# Side-chain swaps in an antibody Fv against an acyl-CoA thioesterase

The target is an acyl-CoA thioesterase from Arthrobacter.

Target sequence: MTSPTADLQLDSVADRLRHRYQFDESSKNLGIEFVEASEGRVVMSLAVQDTMLNGHRILHGGYLFTLGDTCFAFVCESVGHPSVSRQAEITYIAPGAANSTLIATGVERTRFGRNNIVDVTIHDETGTHLAEMRVFGVITSGK

Starting Fv, with VH and VL each numbered sequentially: VH: QVQLVQSGAEVKKPGASVKVSCKASGYTDPFYAIHWVRQAPGQGLEWMGYISMNGFGLKYNEKFRGKATMTSDTSASTAYMELSSLRSDDTAVYYCARSFSDNEAFPYWGQGTTVTVSS VL: DIVMTQSPSTLSASVGDRVTITCKASQDINGFLAWYQQKPGKAPKLLISDADSLESGVPSRFSGSGSGTEFTLTISSLQPDDFATYFCQQVIDALRTFGQGTKLEIK

Every structure and every verdict on binding here comes from a model's prediction of the interface, and none is measured.

## VH Y50E

VH Y50, in CDR-H2, hydrogen-bonds to target E125 and rests against both E125 and T126. What happens when it becomes glutamate?

By the model, the mutant is far less likely to bind, and it has no reliable docked position. The swap removes the aromatic ring and its hydroxyl donor, which probably costs both the packing and the hydrogen bond. Repulsion from target E125 may add to the harm.

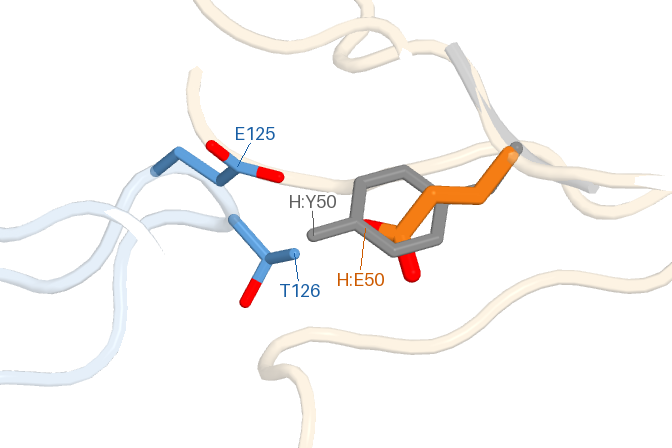
VH Y50E overlaid on the parent's pose near target E125 and T126, with the old side chain gray, the new one orange and target residues blue. Only one of the repeated predictions is pictured each time, with dashes for its possible hydrogen bonds; the description keeps to bonds found in a majority of the models.

## VH Y50N and VH D102H

VH D102, in CDR-H3, touches target S100 and D124 and makes a backbone hydrogen bond to D124, with its charge near the acidic D124 and E125. How does histidine fare there, if asparagine also replaces VH Y50 beside target E125 and T126?

The pair makes binding less likely in the model, and the new contacts are uncertain. Histidine could ease the repulsion, but asparagine is probably too short to fill in for tyrosine. The two effects cannot be separated.

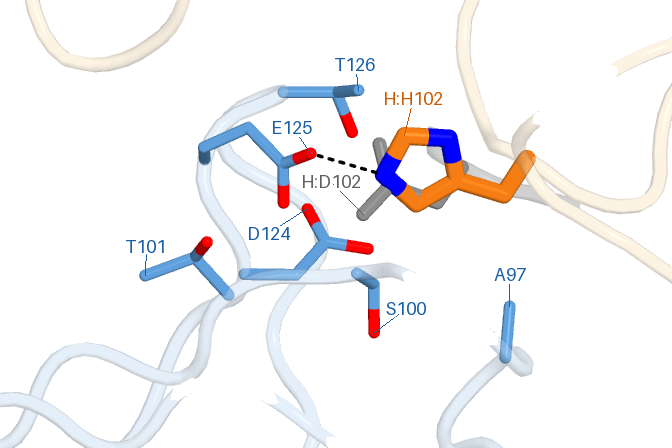
VH D102H with target A97, S100, T101, D124, E125 and T126.

## VL D93F

In CDR-L3, VL D93 lies against target A98 and N99 and hydrogen-bonds to N99. What does phenylalanine do in its place?

Predicted binding becomes far less likely, and the model cannot settle on a pose. Phenylalanine has no side-chain acceptor for target N99, and its bulk may fit this loop poorly.

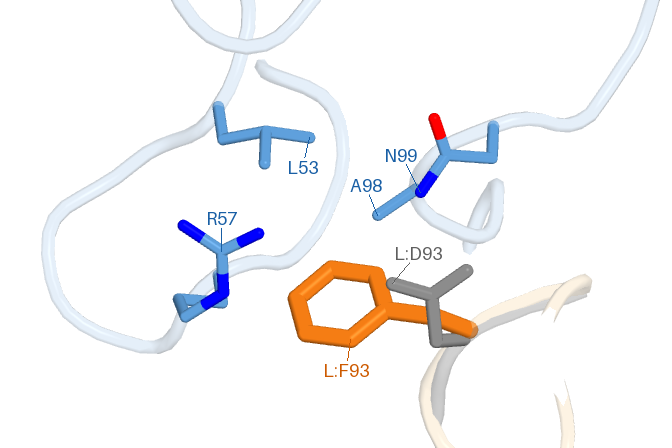
VL D93F overlaid on the parent's pose, with target L53, R57, A98 and N99.

## VH K59V and VL L95I

VH K59, in CDR-H2, forms a salt bridge with target E125 and a hydrogen bond to T101. VL L95, in CDR-L3, touches target N99. How do valine and isoleucine, respectively, compare?

The model rates this mutant far less likely to bind and offers no dependable contacts. Valine can make neither of lysine's polar interactions, so it is the likelier culprit, although the altered branching at VL 95 could contribute.

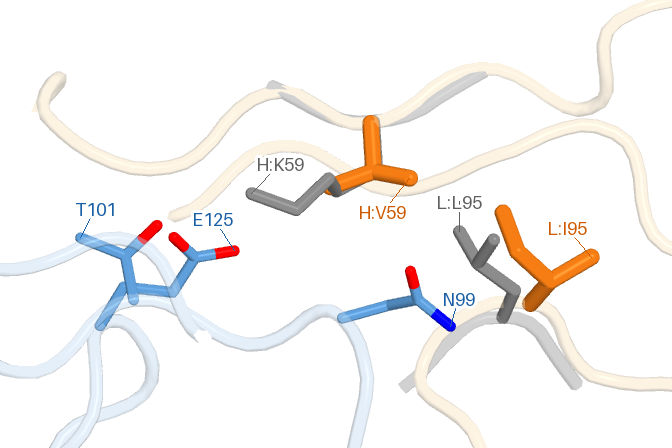
VH K59V and VL L95I overlaid on the parent's pose, with target N99, T101 and E125.

## VH D29N and VL A94S

VH D29, in CDR-H1, has no consistent contact with the target. VL A94, in CDR-L3, shares a main-chain hydrogen bond with target A98 and nestles against N99 and S100. What follows from an amide at the first site and a hydroxyl at the second?

Together they leave the Fv far less likely to bind, by the model, with its placement unresolved. Serine may crowd a close backbone approach or bury an unpaired hydroxyl. An indirect effect of VH D29N on its loop is also possible.

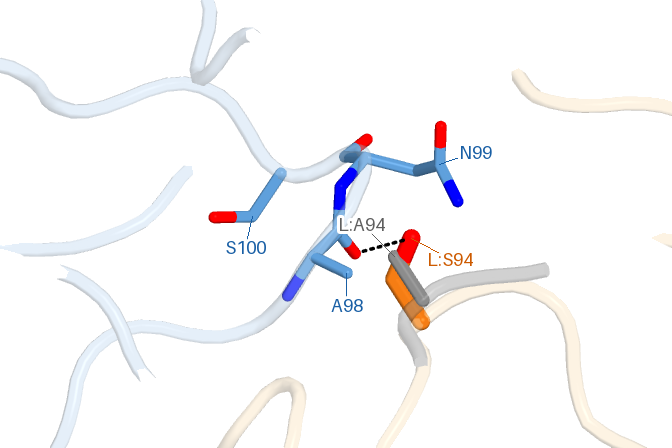
VL A94S with target A98, N99 and S100.

## VH N103V

VH N103, in CDR-H3, hydrogen-bonds to the backbone of target P95 and leans on A97. How does valine, similar in size but nonpolar, perform?

This mutant is predicted to be less likely to bind. No trustworthy pose emerges, but valine's side chain cannot hydrogen-bond, which suggests that the target backbone at P95 favors a polar partner.

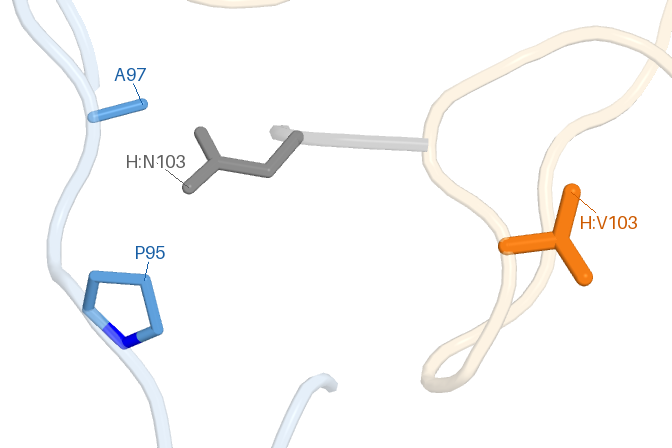
VH N103V overlaid on the parent's pose, with target P95 and A97.

## VH Y32L, VH Y50T and VL D28G

VH Y32, in CDR-H1, bonds backbone to backbone with target T126, while VH Y50 contacts target E125 and T126. VL D28, in CDR-L1, only grazes target H56 and R57. What if all three get smaller?

The computed chance of binding falls steeply, and the contacts cannot be read reliably. Losing VH Y50 is a plausible cause, as before. Leucine could in principle keep a main-chain bond, though it or the flexible glycine might reshape a loop.

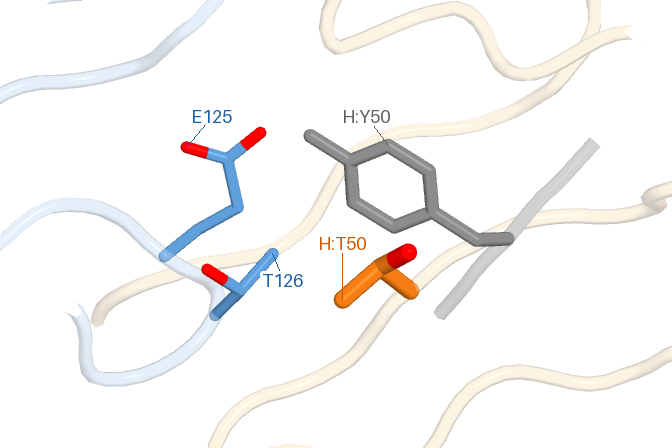
VH Y50T with target E125 and T126.

## VH F31T, VH Y50R and VH S101N

VH F31, in CDR-H1, covers target G127. VH S101, in CDR-H3, makes backbone hydrogen bonds to target T126 and T128 and touches the latter. What happens when they become threonine and asparagine, and arginine replaces VH Y50 opposite target E125?

Binding is far less likely according to the model, which finds no convincing arrangement. A complementary charge at VH 50 does not rescue this combination. Every mutant lacking that tyrosine has lost ground, suggesting that its shape and hydroxyl matter, though only Y50E tests the position alone. The start remains the parent sequence.

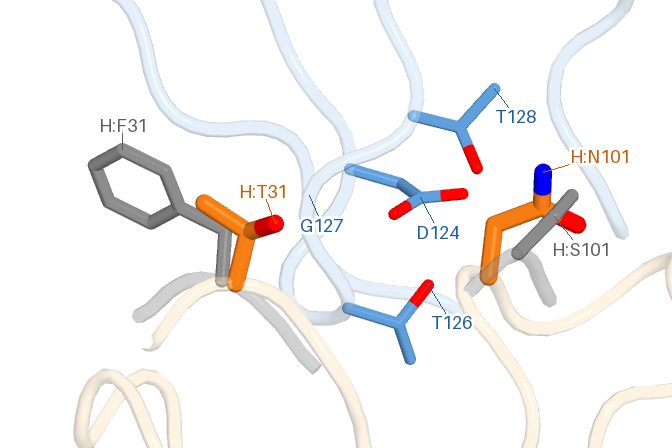
VH S101N and VH F31T overlaid on the parent's pose, with target D124, T126, G127 and T128.

## VH E104R and VL N30L

VH E104, in CDR-H3, makes no lasting target contact, and VL N30, in CDR-L1, just brushes target H56 and I58. What comes of reversing the first one's charge and making the second hydrophobic?

The mutant is far more likely to bind, by the model, and becomes the parent sequence. VH R104 hydrogen-bonds to the backbone of target P95, and VL L30 settles against target H56. Arginine's long reach and leucine's nonpolar surface probably suit these spots, but neither swap can be credited alone.

Other contacts shift as well. VH F31 now meets target I103 and H123, and VH S101 trades its packing against target T128 for a main-chain bond with H129. Hydrogen bonds from VH N54 to target E125 and from VH F100 to target T128 disappear.

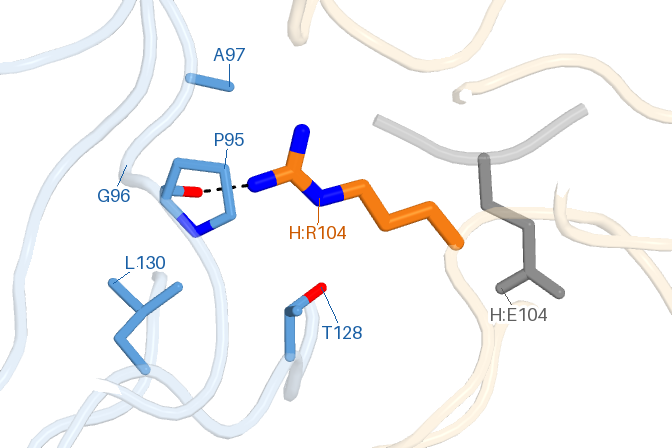
VH E104R with target P95, G96, A97, T128 and L130.

## VH H35T

VH H35, in CDR-H1, has no regular partner on the target. Does threonine change the prediction?

The modelled likelihood of binding stays about the same, and the swap is not kept. Threonine makes no consistent contact either, so the position seems to contribute little directly.

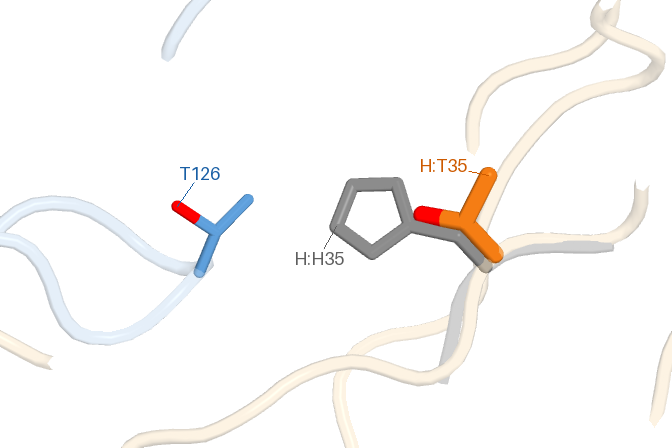
VH H35T with target T126.

## VH S101T, VH R104N and VL V91A

VH S101 pairs its backbone with that of target H129, and VH R104 bonds to the backbone of target P95. VL V91, in CDR-L3, has no stable target contact. How do threonine, asparagine and alanine fare at these sites?

The model finds the mutant less likely to bind, so the parent sequence stands. VH T101 keeps the main-chain bond, but VH N104 loses target P95 and only skims A97 and T128. VH S52 also loses a hydrogen bond to the backbone of target E125. Asparagine's shorter reach is a reasonable explanation, though the other swaps may share the blame.

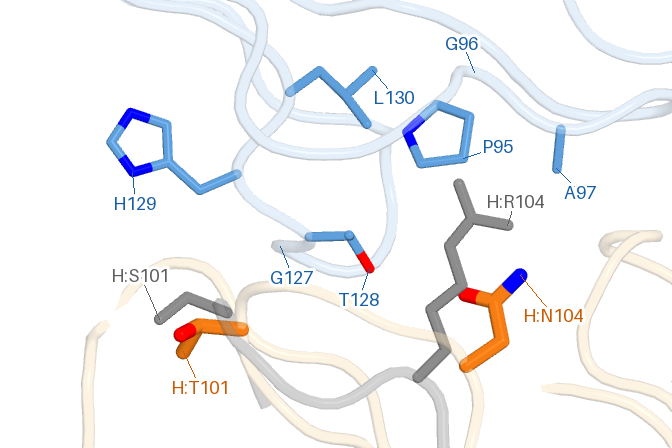
VH S101T and VH R104N with target P95, G96, A97, G127, T128, H129 and L130.

## VH L58T

VH L58 sits beside VH K59 in CDR-H2 and does not steadily touch the target. What does a smaller, more polar residue do here?

Binding becomes more likely, by the model, and this mutant is the new parent sequence. VH T58 makes no steady contact itself. The hydrogen bond from VH K59 to target T101, also seen in the start, returns, while that from VH S52 to the backbone of target E125 is lost. Threonine may adjust the loop in the lysine's favor, but this exchange does not fully explain the gain.

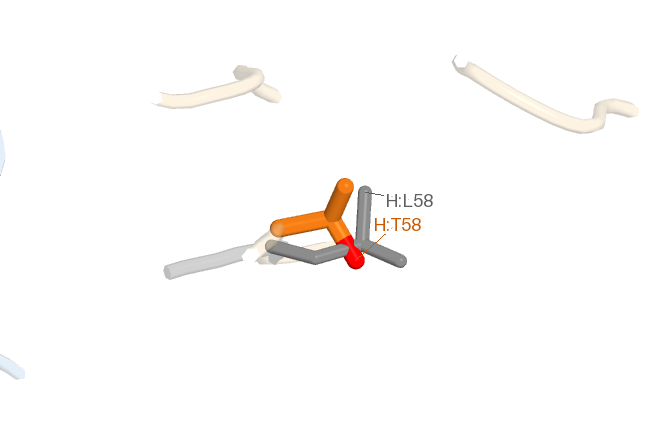
VH L58T, with no target residue close enough to be drawn.

## VH F31I, VH S52N and VH F100Q

VH F31 lies against target I103 and H123. VH S52, in CDR-H2, has only glancing contact with target E125, and VH F100, in CDR-H3, has no steady partner. What results from isoleucine, asparagine and glutamine, in that order?

The model judges the mutant more likely to bind, and all three swaps pass into the parent sequence. VH I31 keeps both contacts and adds target E125 and G127. VH N52 presses against target E125 and hydrogen-bonds to its backbone, VH Q100 lightly touches target G127 and T128, and VH S99 gains a bond to the backbone of target T126. A closer fit around this target loop probably explains the gain, although no single swap is isolated.

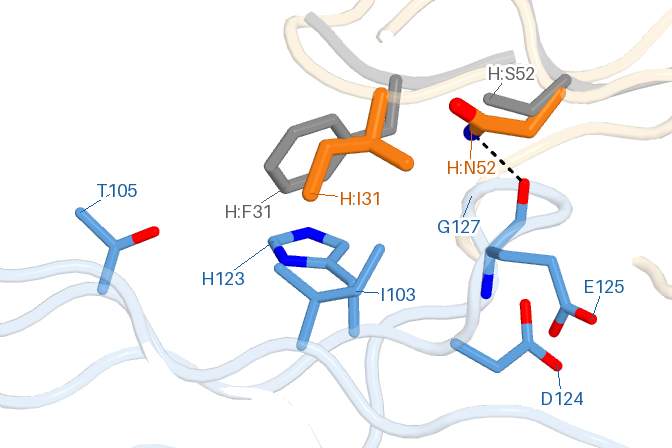
VH F31I and VH S52N with target I103, T105, H123, D124, E125 and G127.

## VL L95F

VL L95 rests against target N99. What difference does an aromatic ring make?

The mutant is about as likely to bind as the parent sequence, by the model, so leucine stays. VL F95 still touches target N99, while VL L30 loses a contact with target I58. The site seems to accept a larger nonpolar group without rewarding it.

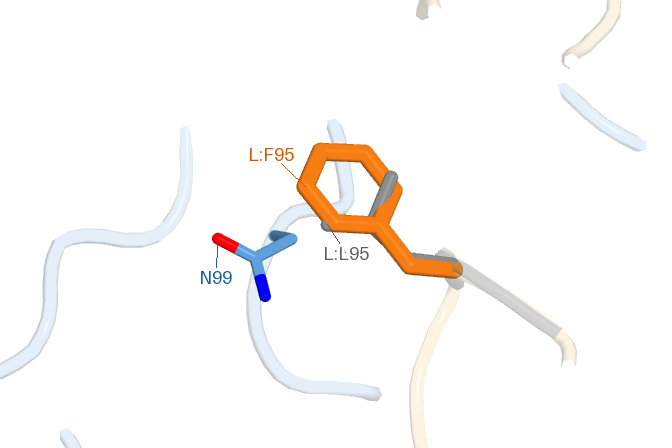
VL L95F with target N99.

## VH S101T

VH S101 meets target H129 through a main-chain hydrogen bond. What does threonine do on its own?

The predicted chance of binding is essentially unchanged, and serine is retained. The bond persists, presumably because it uses only backbone atoms. This points to VH R104N or VL V91A as the cause of the loss when they accompanied this swap, although the parent sequence has changed since.

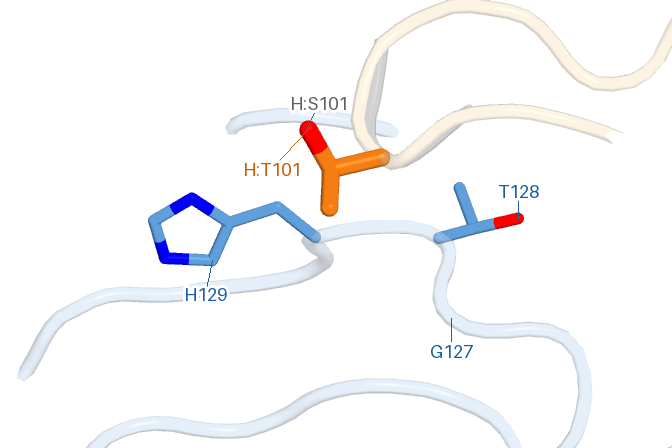
VH S101T with target G127, T128 and H129.

## The resulting Fv and the target's preferences

The best design in the series carries VH F31I, S52N, L58T, F100Q and E104R, plus VL N30L. By the model it is far more likely to bind than the start, and its interface is predicted with confidence.

Final sequence: VH: QVQLVQSGAEVKKPGASVKVSCKASGYTDPIYAIHWVRQAPGQGLEWMGYINMNGFGTKYNEKFRGKATMTSDTSASTAYMELSSLRSDDTAVYYCARSQSDNRAFPYWGQGTTVTVSS VL: DIVMTQSPSTLSASVGDRVTITCKASQDILGFLAWYQQKPGKAPKLLISDADSLESGVPSRFSGSGSGTEFTLTISSLQPDDFATYFCQQVIDALRTFGQGTKLEIK

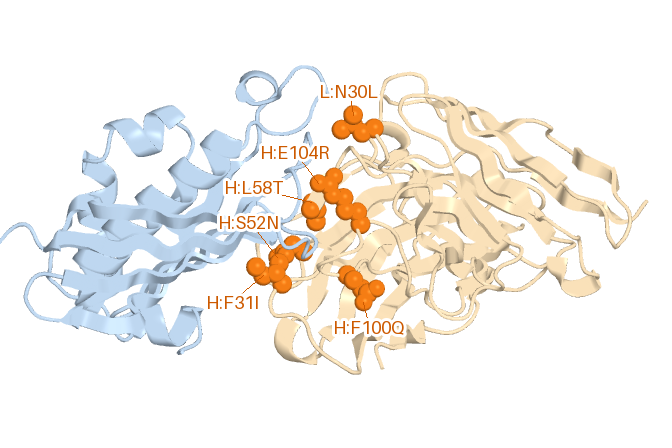
The whole final complex, with the target pale blue, the binder pale orange and side chains that differ from the start as orange spheres.

The predictions favor a binder that engages two target loops. Around target E125 to H129, they favor tyrosine at VH 50 and lysine at VH 59 to pair with the E125 side chain. VH N52 and S99 supply small polar groups for the target's backbone, VH A33 sits against target T126, and serine or threonine serves at VH 101. The nonpolar VH I31 and F56 cover the neighboring target strands at V35, I103 and H123, and threonine at VH 58 appears to help indirectly.

Along target P95 to S100, the favored set is a long hydrogen-bond donor such as arginine at VH 104, an acceptor such as aspartate at VL 93, a small alanine at VL 94 and leucine or phenylalanine at VL 95. Nonpolar VL L30, F32 and I92 together cover target H56, I58 and P95.

The predictions argue against replacing VH Y50, especially with an acid, and against trading hydrogen-bonding side chains for nonpolar ones, as at VL 93 and, in the starting Fv, VH 103. Removing VH K59, shortening VH R104 and enlarging VL A94 also look risky, though each is tested only alongside other swaps.